The target was a protein from Bacilli containing a ribosomal protein eL8/eL30/eS12/Gadd45 domain.

Target sequence: MNTNKWMSLLGLANRARKITSGEELAVKEIRNGKAKLILLSADASANTAKKVTDKCKSYRVPYKIVENREVLGNAIGKEARVVVAILDDGFAKKLLTLLD

Starting antibody Fv, with heavy and light chains each numbered sequentially: VH: QVQLVQSGAEVKKPGSSVKVSCKASGGSFDVSLFSWVRQAPGQGLEWMGGILLLLGRTNYAQKFQGRVTITADESTSTAYMELSSLRSEDTAVYYCARFDGVKSADGSGSGLAISIWGQGTTVTVSS VL: QSALTQPASVSASPGQSITISCTGTSSDVGRLDDVSWYQQHPGKAPKLLIFDVSKRPSGVSHRFSGSKSGNTASLTISGLQAEDEADYYCSSNAVGFSYVFGTGTKVTVL

Here is the predicted structure of the unmutated complex.
Amino acid sequence: MNTNKWMSLLGLANRARKITSGEELAVKEIRNGKAKLILLSADASANTAKKVTDKCKSYRVPYKIVENREVLGNAIGKEARVVVAILDDGFAKKLLTLLD
Amino acid sequence: QVQLVQSGAEVKKPGSSVKVSCKASGGSFDVSLFSWVRQAPGQGLEWMGGILLLLGRTNYAQKFQGRVTITADESTSTAYMELSSLRSEDTAVYYCARFDGVKSADGSGSGLAISIWGQGTTVTVSS
Amino acid sequence: QSALTQPASVSASPGQSITISCTGTSSDVGRLDDVSWYQQHPGKAPKLLIFDVSKRPSGVSHRFSGSKSGNTASLTISGLQAEDEADYYCSSNAVGFSYVFGTGTKVTVL
């Protein structure tokens, strides 16, 4: 996994206003078809992980697990984040490649 | 150390075009957002547009839409900006600049900023 | 008109502190969570002083600090020195990878 590249690209997506974070907002964007990829921290609570991944499966939105909430938050220049939704297909496709 | 070296000064006639190059050395070329910024004599900095290399995506300031073309050649690590239909008010110094990861001095975190600038290319449009 | 407005000039004597404001004027740049500050000496390329509102890169004097309140970001230069005489620009990201520079502030050391 190329950690530096995916974190940089996610930071750019945030600066482009192409991400949102938080469980409620992410689920909203999954339901309305705007979420193209979900990043979920490995240390998410069981309830959050289940809710978010169930929605991803139902709406056929890909998701990836990243190490922890601090890594995910740092990628966008912020405090810890448990859930991030990517709202742009180009960013999402490239992030999927970098996170494989 | 990443460095950006730009092509030399140009003198152009109104109505012509100019193409400025910006060669990157050191560091990784492919994870960059390159920006072009100009500064007319005695004036402020003006963002013209940029290219996000990982996506091959360009974006231009509305003022320059239709006159500016920004490209990159990954094999030579070079970004280009071409400005067409030149006018005297296009006389300026043209900078290439690059978003890169920046770490804070006190260890409090990192982020992305335009941290690397080329030396500038003076373009003079003489009537 | 720029979406980021700065005072045209500020002057002070050596050793004093100054603050340069940068006010967002459109919803496209209204968050100001990603404000950077640049110093530019005559004939030179800009140099990054502050990123992400308040973070200072290595090699930049601790006399430079940044903050924000509401839609206004601020650069403070403490212990003003002759070499601080330069132009200063704030900047912010805007929608669609657009980038905006502030109107610029000329700092004069008296």
């Amino acid at each position: 996994m190329n950690t530096n590249k995916w974190m940089s690209l996610l930071g750019l997506a945030n600066r482009a206003r192409k991400i949102t974070s938080g469980e409620e907002l992410a689920v909203k964007e999954i339901r309305n078809g705007k979420a193209k990829l979900i990043l979920l921290s490995a240390d998410a609570s069981a309830n959050t992980a289940k809710k978010v991944t169930d929605k991803c499966k139902s709406y056929r939105v890909p998701y990836k697990i990243v190490e922890n909430r601090e890594v995910l938050g740092n990628a966008i220049g912020k405090e810890a984040r448990v859930v991030v939704a990517i709202l742009d297909d180009g960013f999402a496709k490239k992030l999927l490649t970098l996170l494989d | 150390q990443v460095q950006l070296v730009q092509s030399g000064a140009e003198v152009k006639k109104p109505g012509s075009s100019v193409k400025v190059s910006c060669k990157a050395s050191g560091g990784s070329f492919d994870v960059s957002l390159f920006s072009w910024v100009r500064q007319a004599p005695g004036q402020g900095l003006e963002w013209m547009g940029g290219i996000l290399l990982l996506l091959g995506r360009t974006n231009y300031a509305q003022k320059f839409q239709g006159r500016v073309t920004i490209t990159a050649d990954e094999s030579t690590s070079t970004a280009y900006m071409e400005l067409s239909s030149l006018r005297s008010e296009d006389t300026a110094v043209y900078y290439c600049a690059r978003f890169d990861g920046v770490k804070s001095a006190d260890g409090s975190g990192s982020g992305l900023a335009i941290s690397i600038w080329g030396q500038g290319t003076t373009v003079t449009v003489s009537s | 008109q720029s979406a980021l407005t700065q005072p045209a000039s500020v002057s002070a004597s050596p050793g004093q502190s100054i603050t340069i404001s940068c006010t967002g004027t459109s919803s496209d740049v209204g968050r100001l969570d990603d404000v950077s500050w640049y110093q530019q000496h005559p004939g030179k390329a800009p140099k990054l002083l502050i990123f992400d509102v308040s973070k200072r890169p290595s090699g930049v004097s601790h006399r430079f600090s940044g903050s924000k309140s509401g839609n206004t970001a601020s650069l403070t230069i403490s212990g003003l020195q002759a070499e601080d005489e330069a132009d200063y620009y704030c900047s912010s990201n805007a929608v669609g990878f657009s980038y905006v520079f502030g109107t610029g502030t000329k700092v004069t050391v008296l």

All structures here were modeled, and every effect on binding is a prediction drawn from them, not a measurement.

Trial 1 made light N93I in CDR-L3, and predicted affinity fell. The edit replaced a polar amide with a branched hydrocarbon, but neither version could be placed reliably on the target, so contacts could not explain the drop. The starting sequence remained the working design.

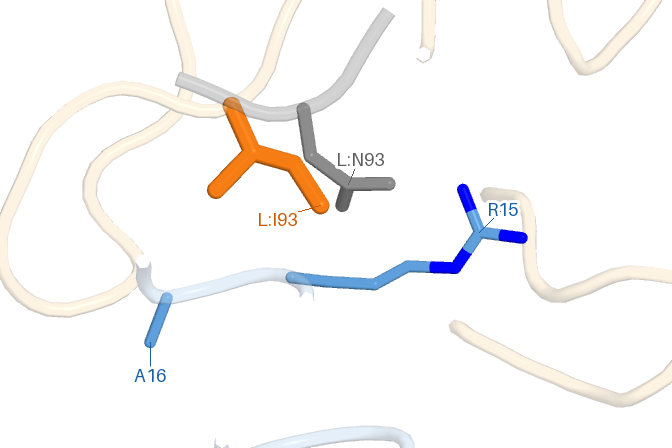
Light N93I near target R15 and A16, with the old side chain in gray, the new one in orange and target residues in blue. Dashes in these pictures mark polar contacts in a single prediction; the description keeps to bonds found in a majority of the models.

Trial 2 combined heavy G111R in CDR-H3 with light D52A in CDR-L2. The pair was predicted to be neutral and was not kept. Adding a positive charge and removing a negative one left the binding mode as uncertain as before.

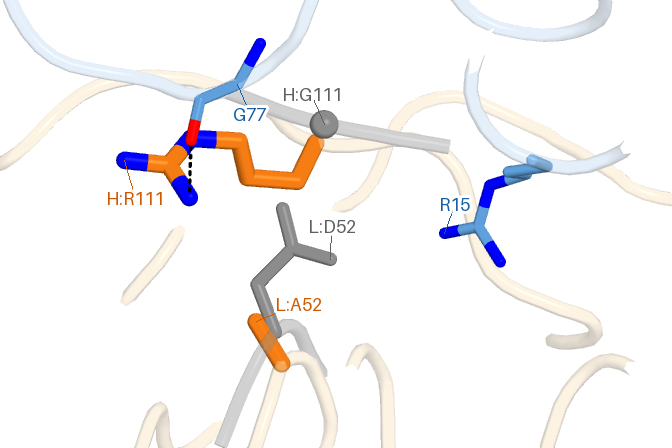
Heavy G111R and light D52A, with target R15 and G77.

In trial 3, heavy S32A in CDR-H1 left predicted affinity about the same. The serine's surroundings had been uncertain, and the alanine made no consistent contact with the target. Serine was retained.

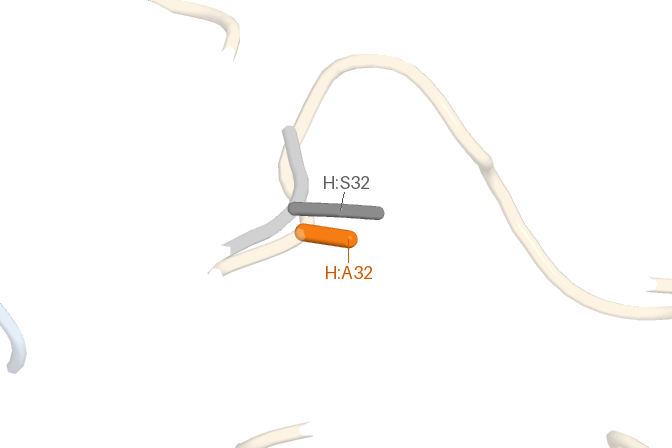
Heavy S32A, with no target residue near enough to draw.

Trial 4 introduced heavy G101R in CDR-H3, and the predicted effect was positive. Where the glycine design had lacked a dependable placement, the arginine grazed the helical target residues M7, S8, N74 and A75. Its long side chain may have helped settle the loop against this surface, although the contacts were light. The edit entered the working design.

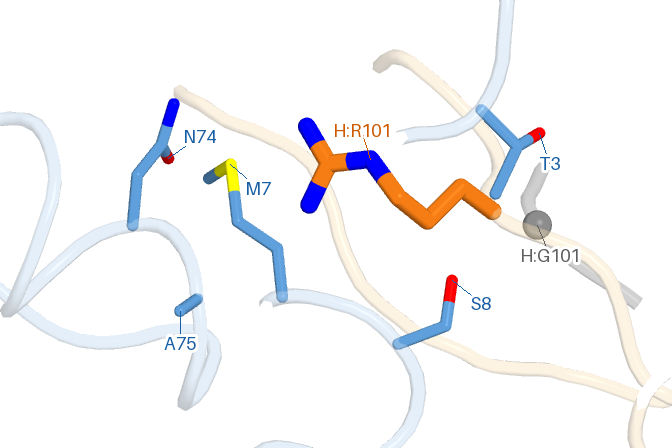
Heavy G101R, with target T3, M7, S8, N74 and A75.

Light K55R in CDR-L2, tested in trial 5, was predicted to be neutral. Both basic residues only brushed target G77. Elsewhere, the light V29 backbone gained a hydrogen bond to target R17, while heavy L112 lost its contact with target R15. Lysine stayed.

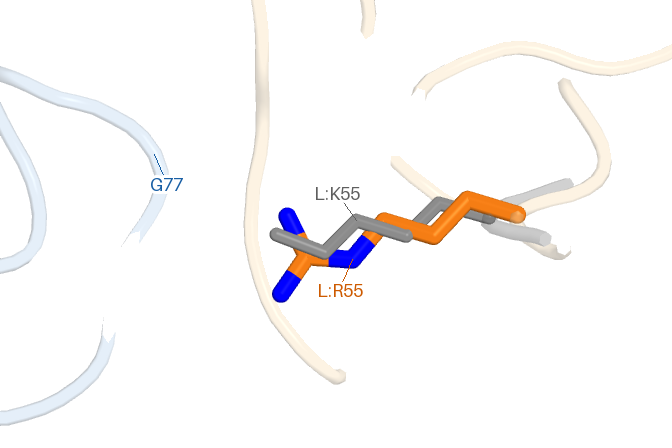
Light K55R beside target G77.

Trial 6 paired heavy L54I in CDR-H2 with heavy L112Q in CDR-H3. The variant was predicted to bind more tightly and became the working design. Heavy I54 kept the leucine's contact with target K94 and also reached L9. Heavy Q112 still lay against target G11 and L12, but gave up both the packing and the backbone hydrogen bond that leucine had made with R15.

Heavy F99 now packed against target R15, and heavy S110 and light K55 formed hydrogen bonds to the backbones of target N74 and G77, respectively. Light D52 lost a salt bridge to R15. The gain may have come from this wider rearrangement, and neither edit could be credited alone.

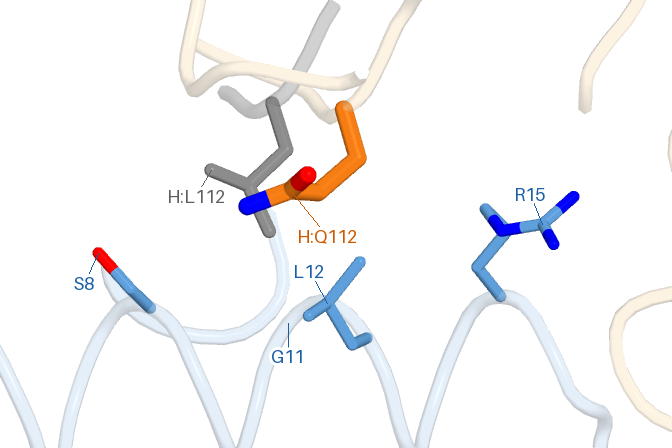
Heavy L112Q, with target S8, G11, L12 and R15.

For light L32Y in CDR-L1, made in trial 7, the predicted effect was negligible. Leucine had no persistent target contact, whereas the tyrosine ring rested against target R17. Light D52 recovered its salt bridge to target R15, but light N93 lost a hydrogen bond to that residue, so gains and losses may have canceled. The edit was set aside.

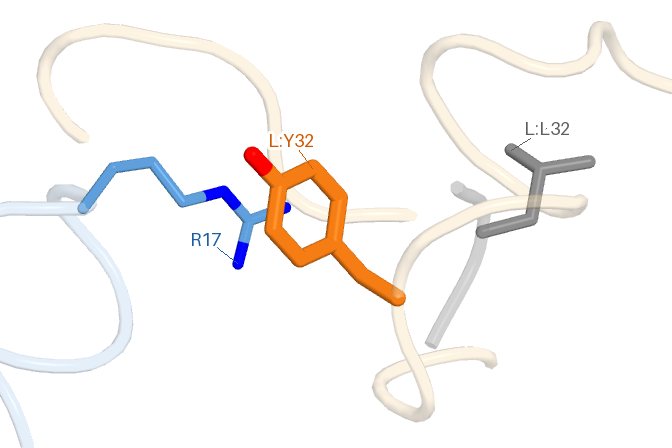
Light L32Y beside target R17.

Trial 8 repeated heavy S32A on the current working design, and predicted affinity held steady. Neither serine nor alanine engaged the target consistently, which suggested that the hydroxyl contributed little to the interface. Serine again stayed.

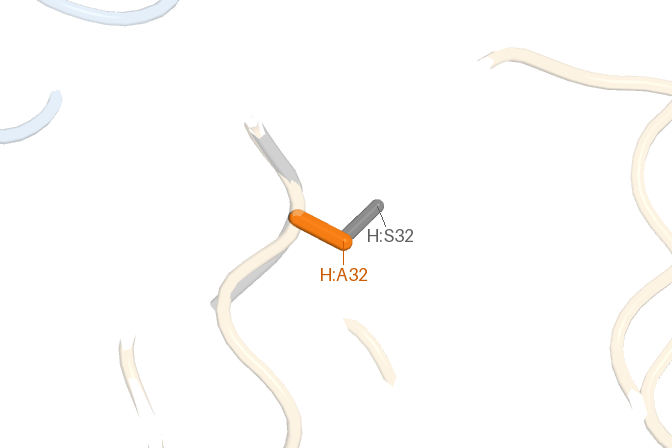
Heavy S32A, with no target residue in drawing range.

In trial 9, light F97L in CDR-L3 was predicted to be beneficial and was carried forward. Both residues sat against target A16, and the leucine variant lacked the earlier backbone hydrogen bond to target R15. A smaller aliphatic group may have fitted this spot more easily than a ring, but the contacts alone did not account for the gain.

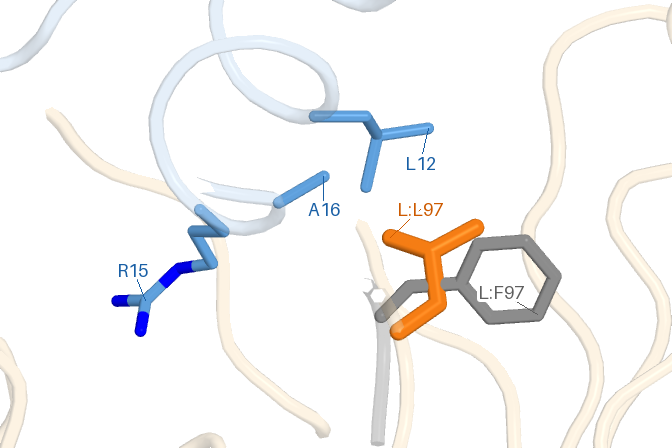
Light F97L, with target L12, R15 and A16.

Trial 10 made heavy G109L in CDR-H3, and predicted affinity rose. Glycine had just touched target N74, while leucine also skimmed K78 and E79. These contacts were slight, so the benefit may have owed as much to a less flexible loop as to added surface. Leucine joined the working design.

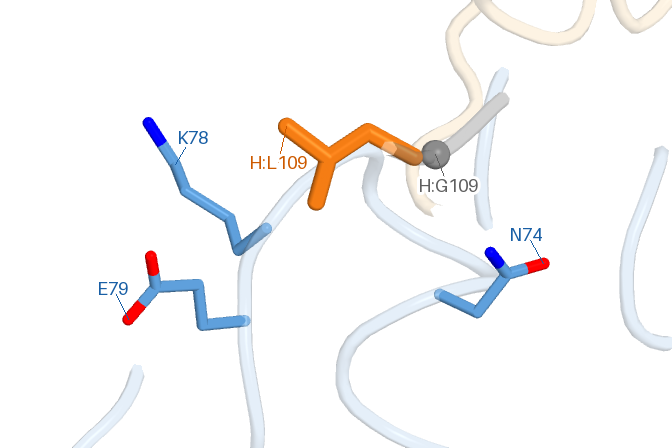
Heavy G109L, with target N74, K78 and E79.

Light D28Q in CDR-L1 was the edit of trial 11, and it was predicted to be neutral. The aspartate's backbone had hydrogen-bonded to target R17, whereas glutamine held no lasting contact. Light N93 also lost its backbone hydrogen bond to R17, but light D34 gained a salt bridge there, perhaps compensating. Aspartate was retained.

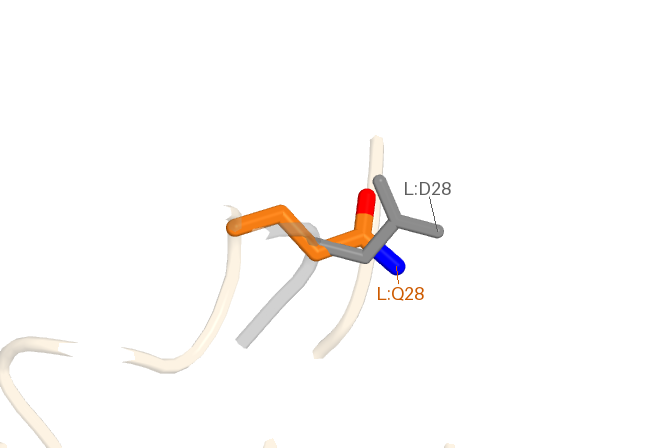
Light D28Q, with no target residue close enough to show.

Trial 12 tested heavy S110I in CDR-H3, with little change in predicted affinity. Serine had hydrogen-bonded to both the backbone and the side chain of target N74. Isoleucine offered nonpolar contact with the same residue, and heavy Q112 lost its packing against target L12. Either kind of contact with N74 appeared tolerable, and the working design kept serine.

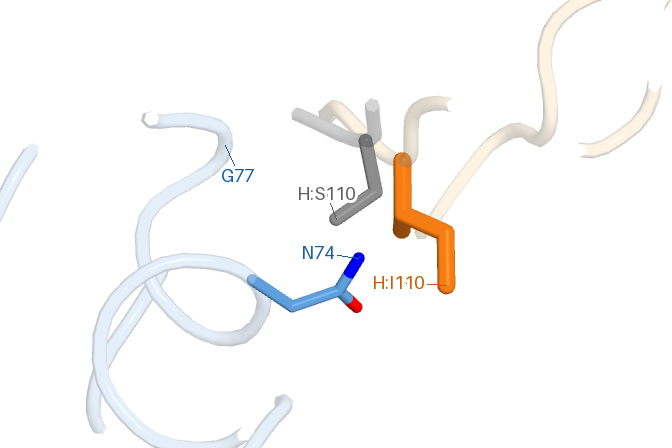
Heavy S110I, with target N74 and G77.

With light D34S in CDR-L1, trial 13 gave a variant predicted to bind more tightly, and it became the working design. Aspartate had made only glancing contact with target R15 and R17, whereas serine hydrogen-bonded to R15. Light D28 gained a salt bridge to R17, light R31 settled against that arginine, and heavy G111 formed a backbone-to-backbone hydrogen bond with target N74. The salt bridge between light D52 and R15 was lost. Although an acid might seem the natural partner for two arginines, a small neutral hydroxyl apparently let the surrounding residues fit better.

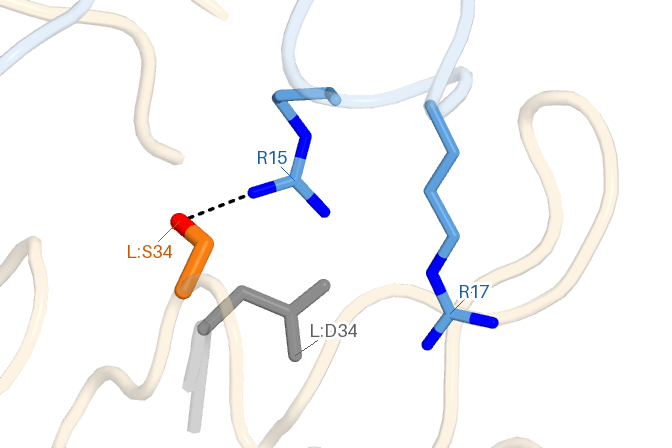
Light D34S, with target R15 and R17.

Trial 14 returned to light N93I, and the predicted effect was negative. Asparagine had lain against target R15, hydrogen-bonded to its backbone, and used its own backbone to bond to R17. Isoleucine preserved only the packing. Heavy G111 lost its bond to target N74, and heavy Q112 lost contact with target L12 and R15. New contacts from heavy I54, F99 and R101 did not make up the difference. Together with trial 1, this suggested that the position needed its polar amide, and asparagine stayed.

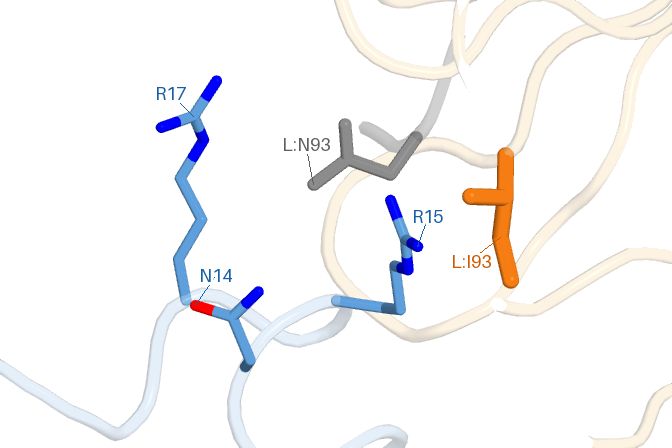
Light N93I, with target N14, R15 and R17.

In trial 15, light G96A in CDR-L3 was predicted to be strongly deleterious. Glycine had lightly touched target R15 and A16, and alanine touched only A16. The salt bridge from light D33 to target R17 disappeared, as did the heavy G111 bond to target N74 and the heavy Q112 packing against R15, although heavy I54, L109 and Q112 found other contacts. So large an effect from one methyl group suggested a lack of room, or a backbone shape that favored glycine. The edit was discarded.

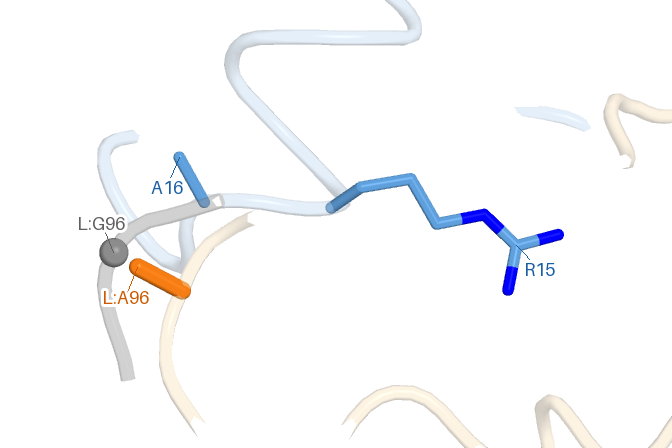
Light G96A, with target R15 and A16.

Trial 16 revisited light L32Y, and predicted affinity fell sharply. Unlike leucine, which had no regular target partner, tyrosine both lay against target R17 and hydrogen-bonded to it. However, light D28 lost its salt bridge and backbone hydrogen bond to R17, and heavy G111 lost its bond to target N74, despite added contacts from heavy I54 and light N93 and L97. The same edit had been neutral in trial 7, before D34S and the accompanying D28 salt bridge, so tyrosine may now have displaced a better arrangement around R17. Leucine was retained.

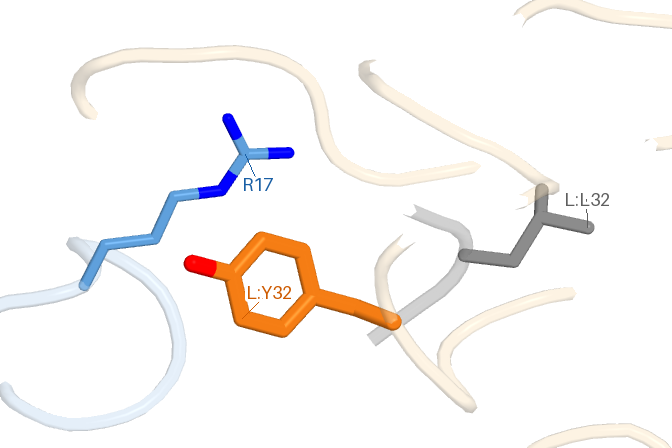
Light L32Y next to target R17.

Heavy R101K in CDR-H3, made in trial 17, was predicted to bind much more weakly and was not adopted. Arginine had rested against target M7 and S8, while lysine only grazed N74. Heavy S28, G111 and Q112 lost contacts with target K5, N74 and R15, respectively. Gains elsewhere, including the return of the light D52 salt bridge to R15, did not compensate. Since lysine preserved the charge and glycine had also been inferior, arginine's reach and flat guanidinium group probably mattered.

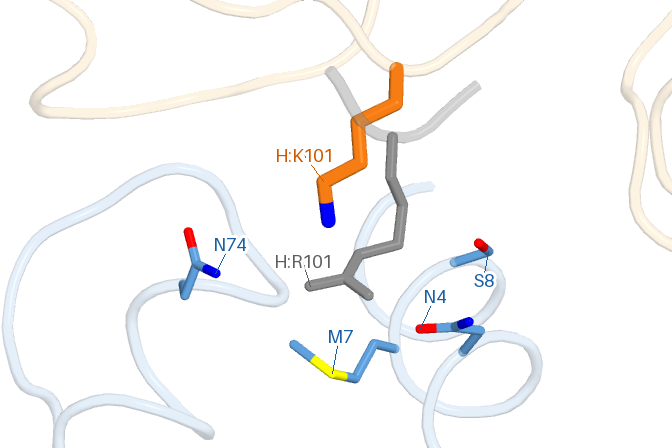
Heavy R101K, with target N4, M7, S8 and N74.

Trial 18 combined heavy S32A in CDR-H1 with heavy F99M in CDR-H3, and predicted affinity fell. Heavy residue 32 stayed clear of steady contact in both forms. Phenylalanine had packed against target R15, whereas methionine lay against L12 instead. Light D33 lost its salt bridge to target R17, and light N93 its bond to the R15 backbone. Heavy R101 and S110 gained hydrogen bonds to target N74, while heavy G111 lost one. Because S32A had twice been neutral, loss of the aromatic ring beside R15 was the likelier cause, though F99M was not tested alone. Neither edit was kept.

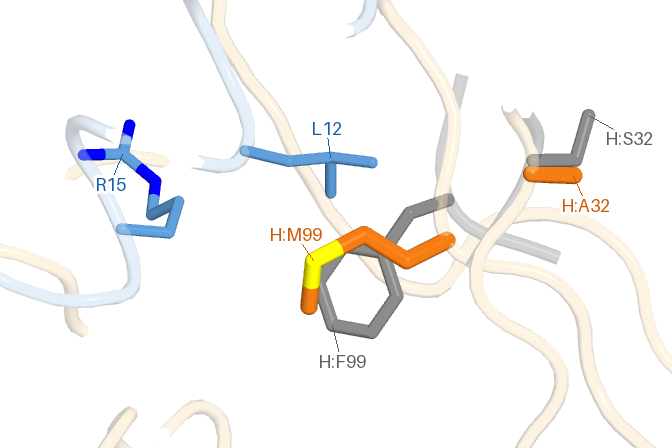
Heavy F99M and heavy S32A, with target L12 and R15.

The best design overall came from trial 13 and carried heavy L54I, G101R, G109L and L112Q with light D34S and F97L. It was predicted to bind far more tightly than the start, and its interface was modeled with confidence.

Final sequence: VH: QVQLVQSGAEVKKPGSSVKVSCKASGGSFDVSLFSWVRQAPGQGLEWMGGILLILGRTNYAQKFQGRVTITADESTSTAYMELSSLRSEDTAVYYCARFDRVKSADGSLSGQAISIWGQGTTVTVSS VL: QSALTQPASVSASPGQSITISCTGTSSDVGRLDSVSWYQQHPGKAPKLLIFDVSKRPSGVSHRFSGSKSGNTASLTISGLQAEDEADYYCSSNAVGLSYVFGTGTKVTVL

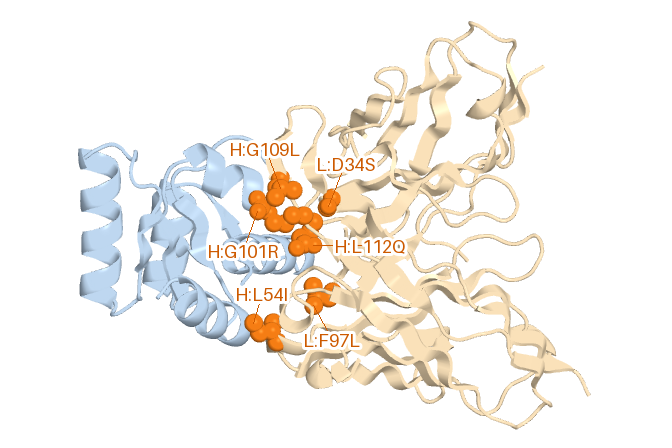
The final complex, with the target in pale blue, the binder in pale orange and side chains that differ from the start as orange spheres.

The predictions favored a binder that surrounded target R15 and R17 with well-placed, varied partners. Around R15, these were the aromatic heavy F99 and light Y99, the hydroxyl of light S34, and the amides of light N93 and heavy Q112, which also hydrogen-bonded to the target S8 backbone. R17 was met by the acidic light D28 and D33. Beside target A16, glycine was preferred at light 96 and leucine at light 97.

Along the target's helices, the models favored arginine at heavy 101 against M7 and S8, and leucine over glycine at heavy 109, near N74. Heavy S110 and G111 supplied hydrogen bonds to N74. Nonpolar heavy L33, L52, I54 and L55 covered target L12, G90, F91 and K94, while salt bridges joined heavy D30 to target K5 and heavy R57 to target D88, though most of these positions were never varied.

The predictions argued against isoleucine at light 93, even a methyl group at light 96, lysine at heavy 101, tyrosine at light 32 once the R17 contacts were established and, less certainly, losing the ring at heavy 99. Extra acidic contacts were no guarantee of improvement, since the light D52 salt bridge to target R15 was lost in two predicted gains and light 34 did better uncharged.